Researcher: The target is a tetratricopeptide repeat-domain-containing protein from Aspergillaceae.

Target sequence: MNSTLQCSTQGGPAISIFELLCQNRSKLMSGPNHVSSIDSIIELGNWYADRGKLAEAEVLYQHALQGYRGALGQYAVSSLETLDSLGIIYSAANKPDEARRMLFSALEGKLKVFGAEHRSTLMTAHNIGKFYADQGENR

Starting minibinder: MTKEQKEFLKIFLRLFFLGDKDIKIPEEEKKLLEKVVLANIKKFGKNPKYKKLRELAEKYLENGGSSKGIFDSDDEAEDEIEEIEDILD

A model of the two together, with the target as the first chain:
Amino acid sequence: MNSTLQCSTQGGPAISIFELLCQNRSKLMSGPNHVSSIDSIIELGNWYADRGKLAEAEVLYQHALQGYRGALGQYAVSSLETLDSLGIIYSAANKPDEARRMLFSALEGKLKVFGAEHRSTLMTAHNIGKFYADQGENR
Amino acid sequence: MTKEQKEFLKIFLRLFFLGDKDIKIPEEEKKLLEKVVLANIKKFGKNPKYKKLRELAEKYLENGGSSKGIFDSDDEAEDEIEEIEDILD
């Protein structure tokens, strides 16, 4: 497929996401604006998640997570918040094992970075509580 | 206390003490949640409004992180948790 056909072949969000990442790969991988480009990927992931496009949100959050870890480290606030977001969308997608792993990875990291009394740690614990409550409420 | 803190505590009181028979939390993960729950209960200090909540948390810790044997019956446990939930508002 030629580069000139790229705009006319946008059939679905996954293709659009791949093309967006390809077009912005050098921007995302280098320079002082690297983190702000990853922040934009998170905003797009949130937009898809709000619309129930959970597979698209997952792809974006996974890319953002790898970017934040590479740029800032695995215990960076942005890395831990992205794990939390992945857990929420995996729960909504009825993937409970993946949701549990993401949410508890976030909780463990936030306990190390912020401690048990911090609001961000409490928010992740609350998300875990809702995850288990939703499983119990599935009657 | 914030609305989010109240809802968080209510969910985990029922999860830890009333137990959904179909939900089992691995012990390592349960201990992480316990740290957060207990630390947030400690924020209330010696506020007498939350005395029952604080005493329940202390019994849970003395029991090695278990609700086993804290209440004589499921009916007693339900009544006590409902009273604490009412206090939390």

Modeller: All structures and outcomes here come from computation, not from experimental measurement.

Researcher: The first step is L33→A in the binder's second helix, where leucine contacts target F104, L107 and I128. What happens?

Modeller: The predicted effect is neutral, so the parent sequence stays. Alanine only grazes target F104 and L107, but binder I25 and L32 now reach F104, perhaps compensating.

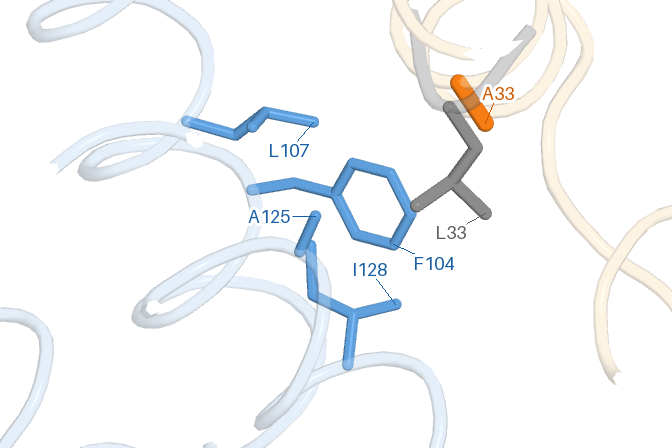
L33→A beside target F104, L107 and I128, with the old side chain gray, the new one orange and target residues blue. The close-ups each come from a single predicted structure, whose polar contacts are dashed; the discussion ignores those that don't recur across predictions.

Researcher: What about F8→A, L15→V and E29→F? In the first helix, F8 meets target L122, A125 and H126, and L15 brushes Y132. In the second, E29 contacts target F104 and forms a salt bridge with R100.

Modeller: This is expected to be a much weaker binder, with no reliable placement. Removing both an aromatic contact and a charge pair could explain it.

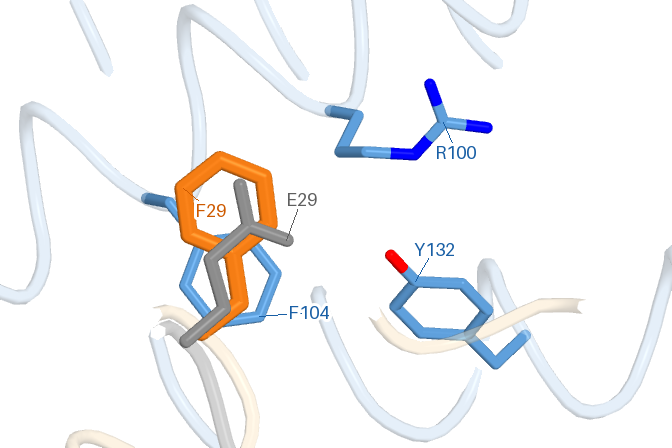
E29→F with target R100, F104 and Y132.

Researcher: Next come P26→T, L32→I and A39→E. Loop residue P26 skims target R100 and Y132; in the second helix, L32 meets target E108 and L111, and A39 meets A116.

Modeller: The predicted effect is positive, making this the parent sequence. I32 trades target L111 for L107, while E39 keeps A116. Binder E4 and K24 gain salt bridges to target R119 and D97, which may help, though no edit can be credited alone.

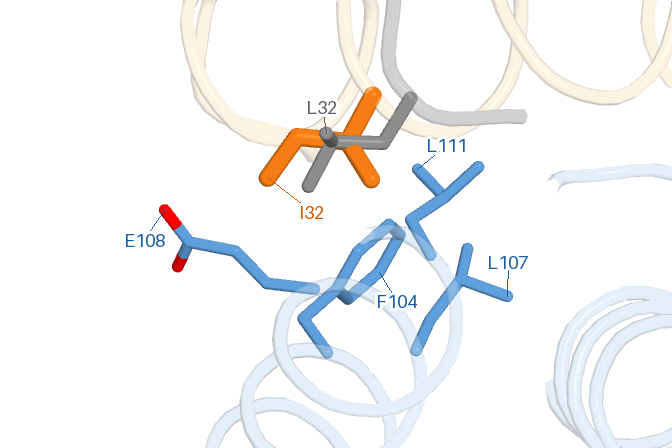
L32→I with target F104, L107, E108 and L111.

Researcher: And I25→P with E29→L? The loop isoleucine lies against target F104 and Y132, and the glutamate pairs with target R100.

Modeller: The predicted effect is strongly negative, and the binder's position becomes uncertain. Leucine cannot balance arginine's charge, and proline may distort the loop.

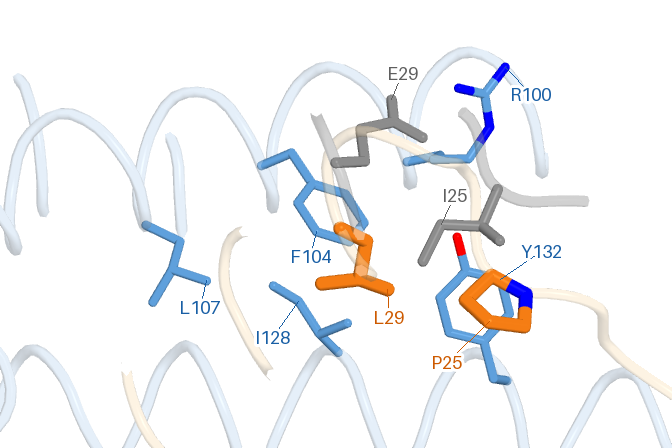
E29→L and I25→P, overlaid on the earlier pose, near target R100, F104 and Y132.

Researcher: How do K24→I and K43→Y fare? These lysines, in the loop and second helix, form salt bridges with target D97 and E117 respectively.

Modeller: That variant is expected to be a weaker binder. I24 retains just a backbone hydrogen bond to target Y132, and Y43 makes no lasting contact. Losing both charge pairs plausibly costs it.

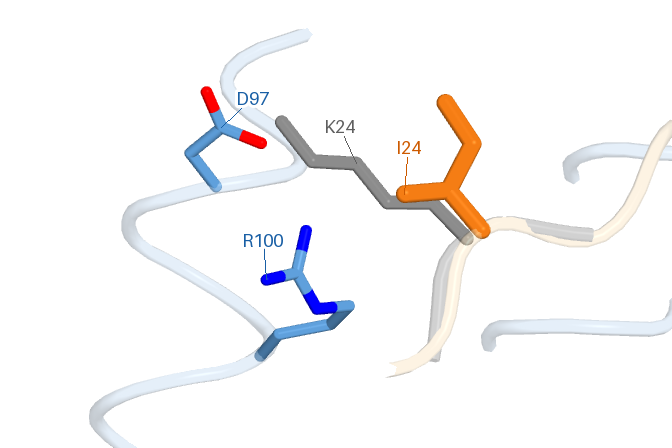
K24→I with target D97 and R100.

Researcher: Consider L15→I, T26→P and N40→H. L15 contacts target Y132, T26 grazes R100, and N40, in the second helix, hydrogen-bonds to target A116's backbone.

Modeller: A far weaker binder is expected, without a dependable docked structure. Histidine may not reproduce asparagine's hydrogen bond, or the branched isoleucine may fit poorly.

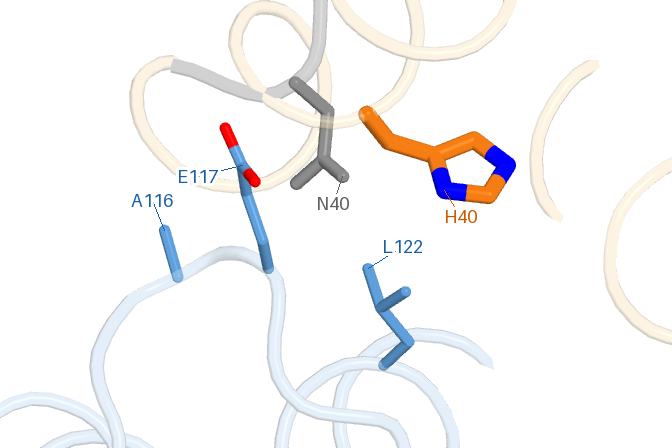
N40→H with target A116, E117 and L122.

Researcher: What of E4→L and L38→F? E4, in the first helix, touches target L122 and pairs with R119. L38, in the second, has no persistent target contact.

Modeller: Their predicted effect is positive, and both enter the parent sequence. L4 lies against target L122, M123 and H126, so nonpolar packing may outweigh the lost salt bridge. F38 makes no steady contact either, but an indirect contribution remains possible.

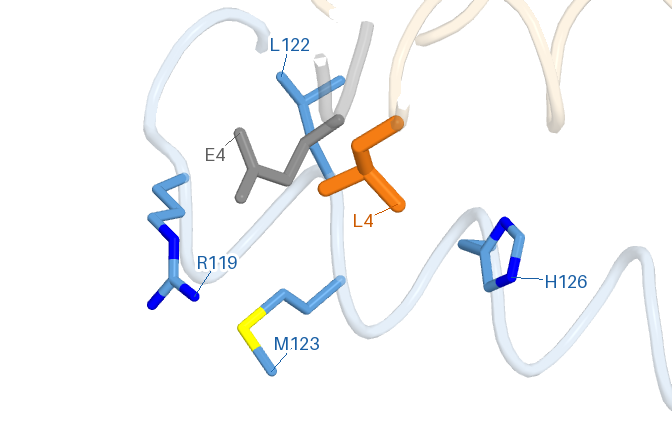
E4→L with target R119, L122, M123 and H126.

Researcher: Now take L4→M, K24→Y and I32→V. L4 has those new contacts, K24 pairs with target D97, and I32 meets target L107 and E108.

Modeller: The predicted effect is sharply negative, leaving no trustworthy arrangement. Tyrosine removes a charge and valine shortens a packing side chain, but the cause is unresolved.

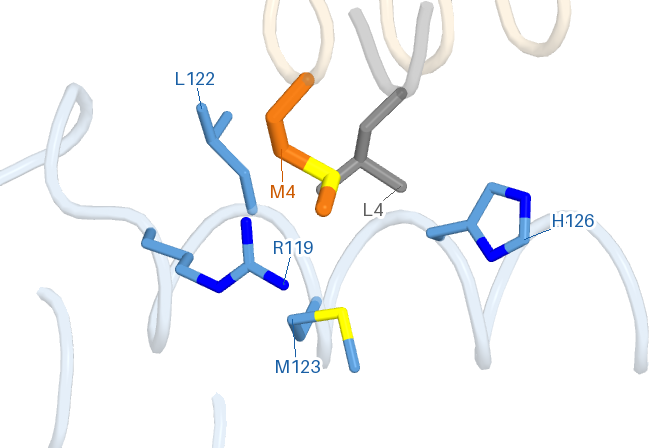
L4→M with target R119, L122, M123 and H126.

Researcher: And T26→P alone? The threonine only brushes target R100.

Modeller: This is expected to be a stronger binder and becomes the parent sequence. The restored proline skims target R100 and Y132, while binder I11 gains target K130 and I23 gains G136. Proline may favorably stiffen the loop. Binder K24 loses its bonds to target D97 and Y132, so those look dispensable.

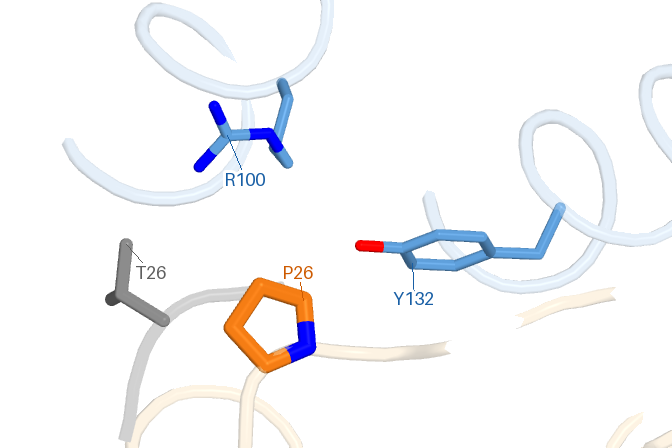
T26→P with target R100 and Y132.

Researcher: What does I32→M do, given isoleucine's contacts with target L107 and E108?

Modeller: Its predicted effect is negligible, and the parent sequence stands. Methionine reaches target F104, E108 and L111, suggesting that this patch accepts different nonpolar shapes.

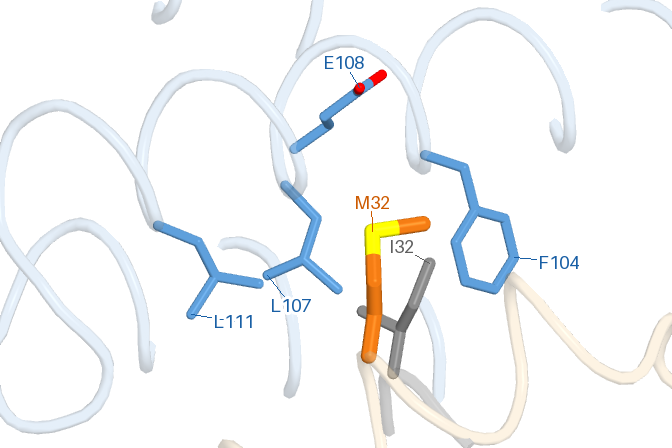
I32→M with target F104, L107, E108 and L111.

Researcher: Suppose we combine L15→E and I32→N, at the contacts with target Y132 and with L107 and E108, respectively.

Modeller: Expect a much weaker binder, one the prediction cannot place reliably. Both edits put polar groups at nonpolar contacts, where shedding water is probably costly.

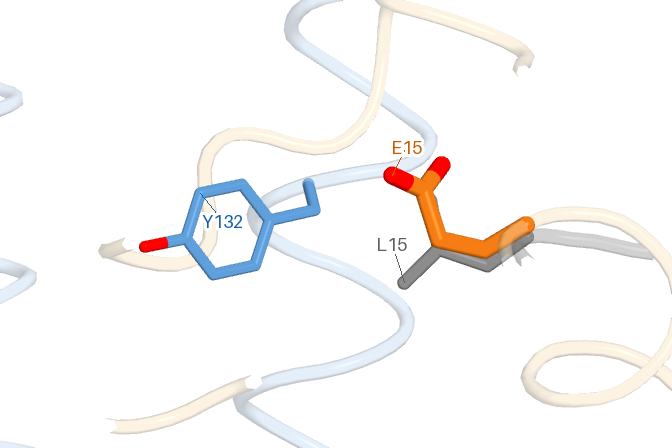
L15→E, overlaid on the earlier pose, beside target Y132.

Researcher: How about L15→W, I23→H and K43→R? L15 and loop residue I23 both contact target Y132, I23 also meets G136, and K43 pairs with target E117.

Modeller: Here the predicted effect is heavily negative. W15 only grazes target Y132 and H23 has no stable contact, while R43 preserves the salt bridge. Poorer packing around that tyrosine is the likelier cause.

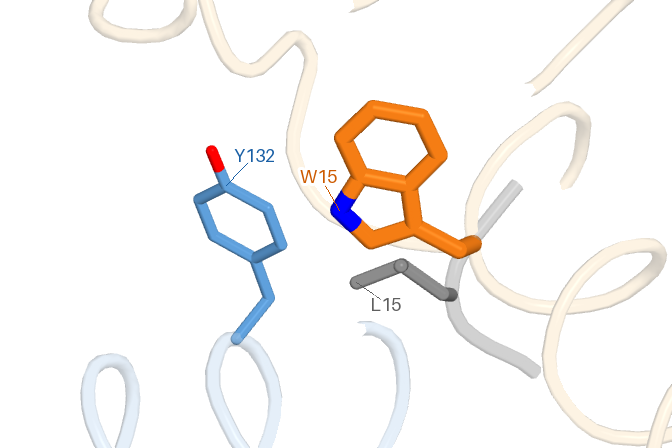
L15→W beside target Y132.

Researcher: Then F12→H and P26→E? F12, in the first helix, rests against target A125 and G129; P26 skims R100 and Y132.

Modeller: The predicted effect is roughly neutral, so neither is kept. H12 still contacts target A125 and hydrogen-bonds to its backbone, possibly offsetting the lost G129 contact. E26 merely brushes target R100.

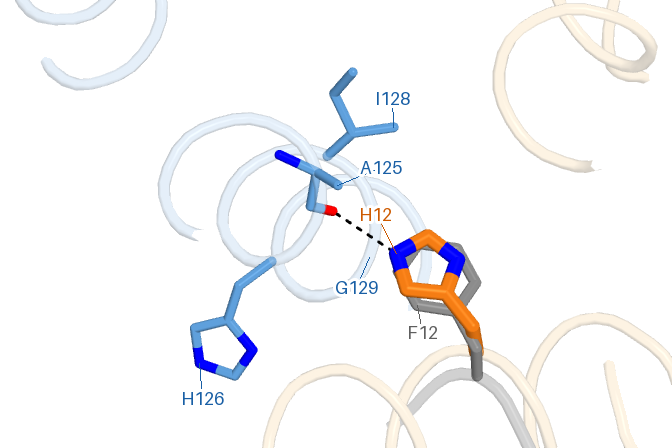
F12→H with target A125, H126, I128 and G129.

Researcher: What follows from I11→L and I23→V? I11, in the first helix, meets target H126, G129 and K130; I23 meets Y132 and G136.

Modeller: The pair is expected to give a stronger binder and joins the parent sequence. Both keep their partners, while binder L15 gains target A133, I32 gains F104 and V36 gains L107. Subtle reshaping may seat the helices better, even though binder K43 loses its salt bridge.

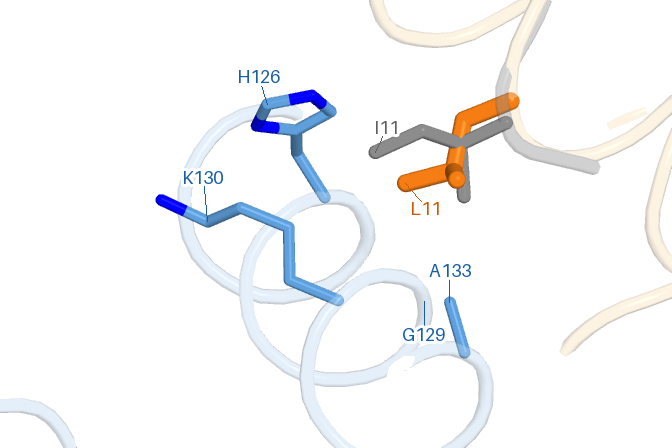
I11→L with target H126, G129, K130 and A133.

Researcher: And L4→F with P26→D? L4 contacts target R119, L122, M123 and H126, whereas P26 just grazes Y132.

Modeller: The predicted effect is very negative. F4 drops target R119, D26 has no lasting contact, and binder L15 loses target G129 and A133. The bulkier ring might displace the first helix, or aspartate might alter the loop.

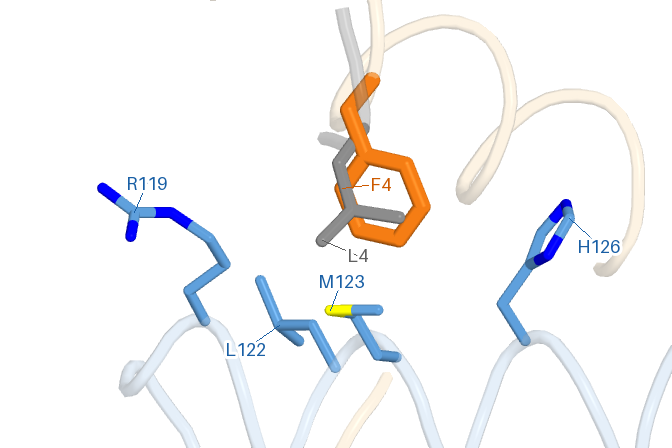
L4→F with target R119, L122, M123 and H126.

Researcher: What about E29→Q, L33→F and V36→L in the second helix? E29 pairs with target R100 and hydrogen-bonds to Y132. L33 meets target F104 and I128, and V36 meets L107 and L111.

Modeller: A much weaker binder is expected, with an uncertain position on the target. Glutamine lacks the charge, and the larger side chains may crowd the interface.

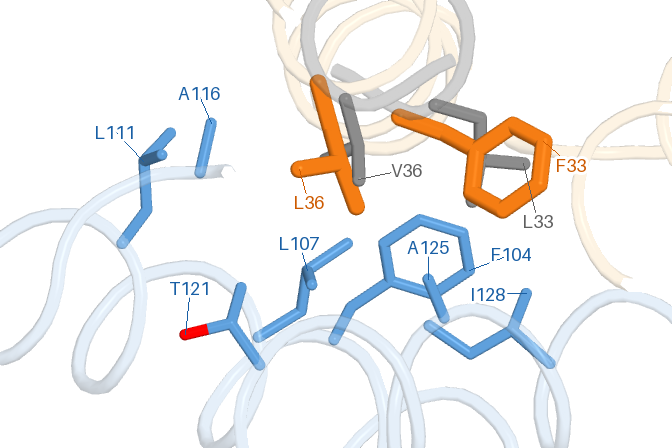
V36→L and L33→F with target F104, L107, L111 and I128.

Researcher: Which design comes out best, and what does this target want?

Modeller: The one from the I11→L and I23→V step. It also carries E4→L, L32→I, L38→F and A39→E, and is expected to be a much stronger binder than the start, with a confidently modelled interface.

Final sequence: MTKLQKEFLKLFLRLFFLGDKDVKIPEEEKKILEKVVFENIKKFGKNPKYKKLRELAEKYLENGGSSKGIFDSDDEAEDEIEEIEDILD

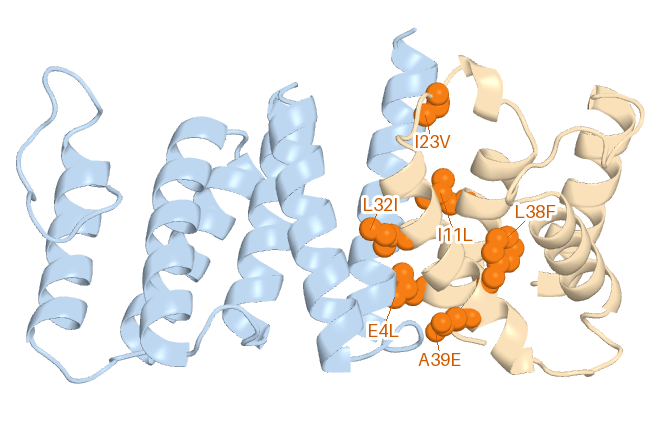
The final complex, with the target pale blue, the binder pale orange and side chains that differ from the start as orange spheres.

Modeller: The predictions favor leucines at binder positions 4, 11 and 15, alongside aromatic F8, against the target helix bearing L122, H126, G129 and Y132. Position 12 accepts phenylalanine or, in the pairing tried, histidine. In the loop, they favor nonpolar V23 and I25 beside target Y132, and proline over threonine at 26.

On the second helix, they favor moderately sized nonpolar residues at 32, 33 and 36 against target F104, L107 and L111, though 33 tolerates alanine. Binder E29 supplies a negative charge for target R100, and N40 a hydrogen bond to target A116's backbone.

They disfavor removing the charge at 29, putting polar residues at 15, 23 or 32, and adding bulky rings at 4, 15 or 33. Those warnings all come from combined edits, so each remains tentative for any single position.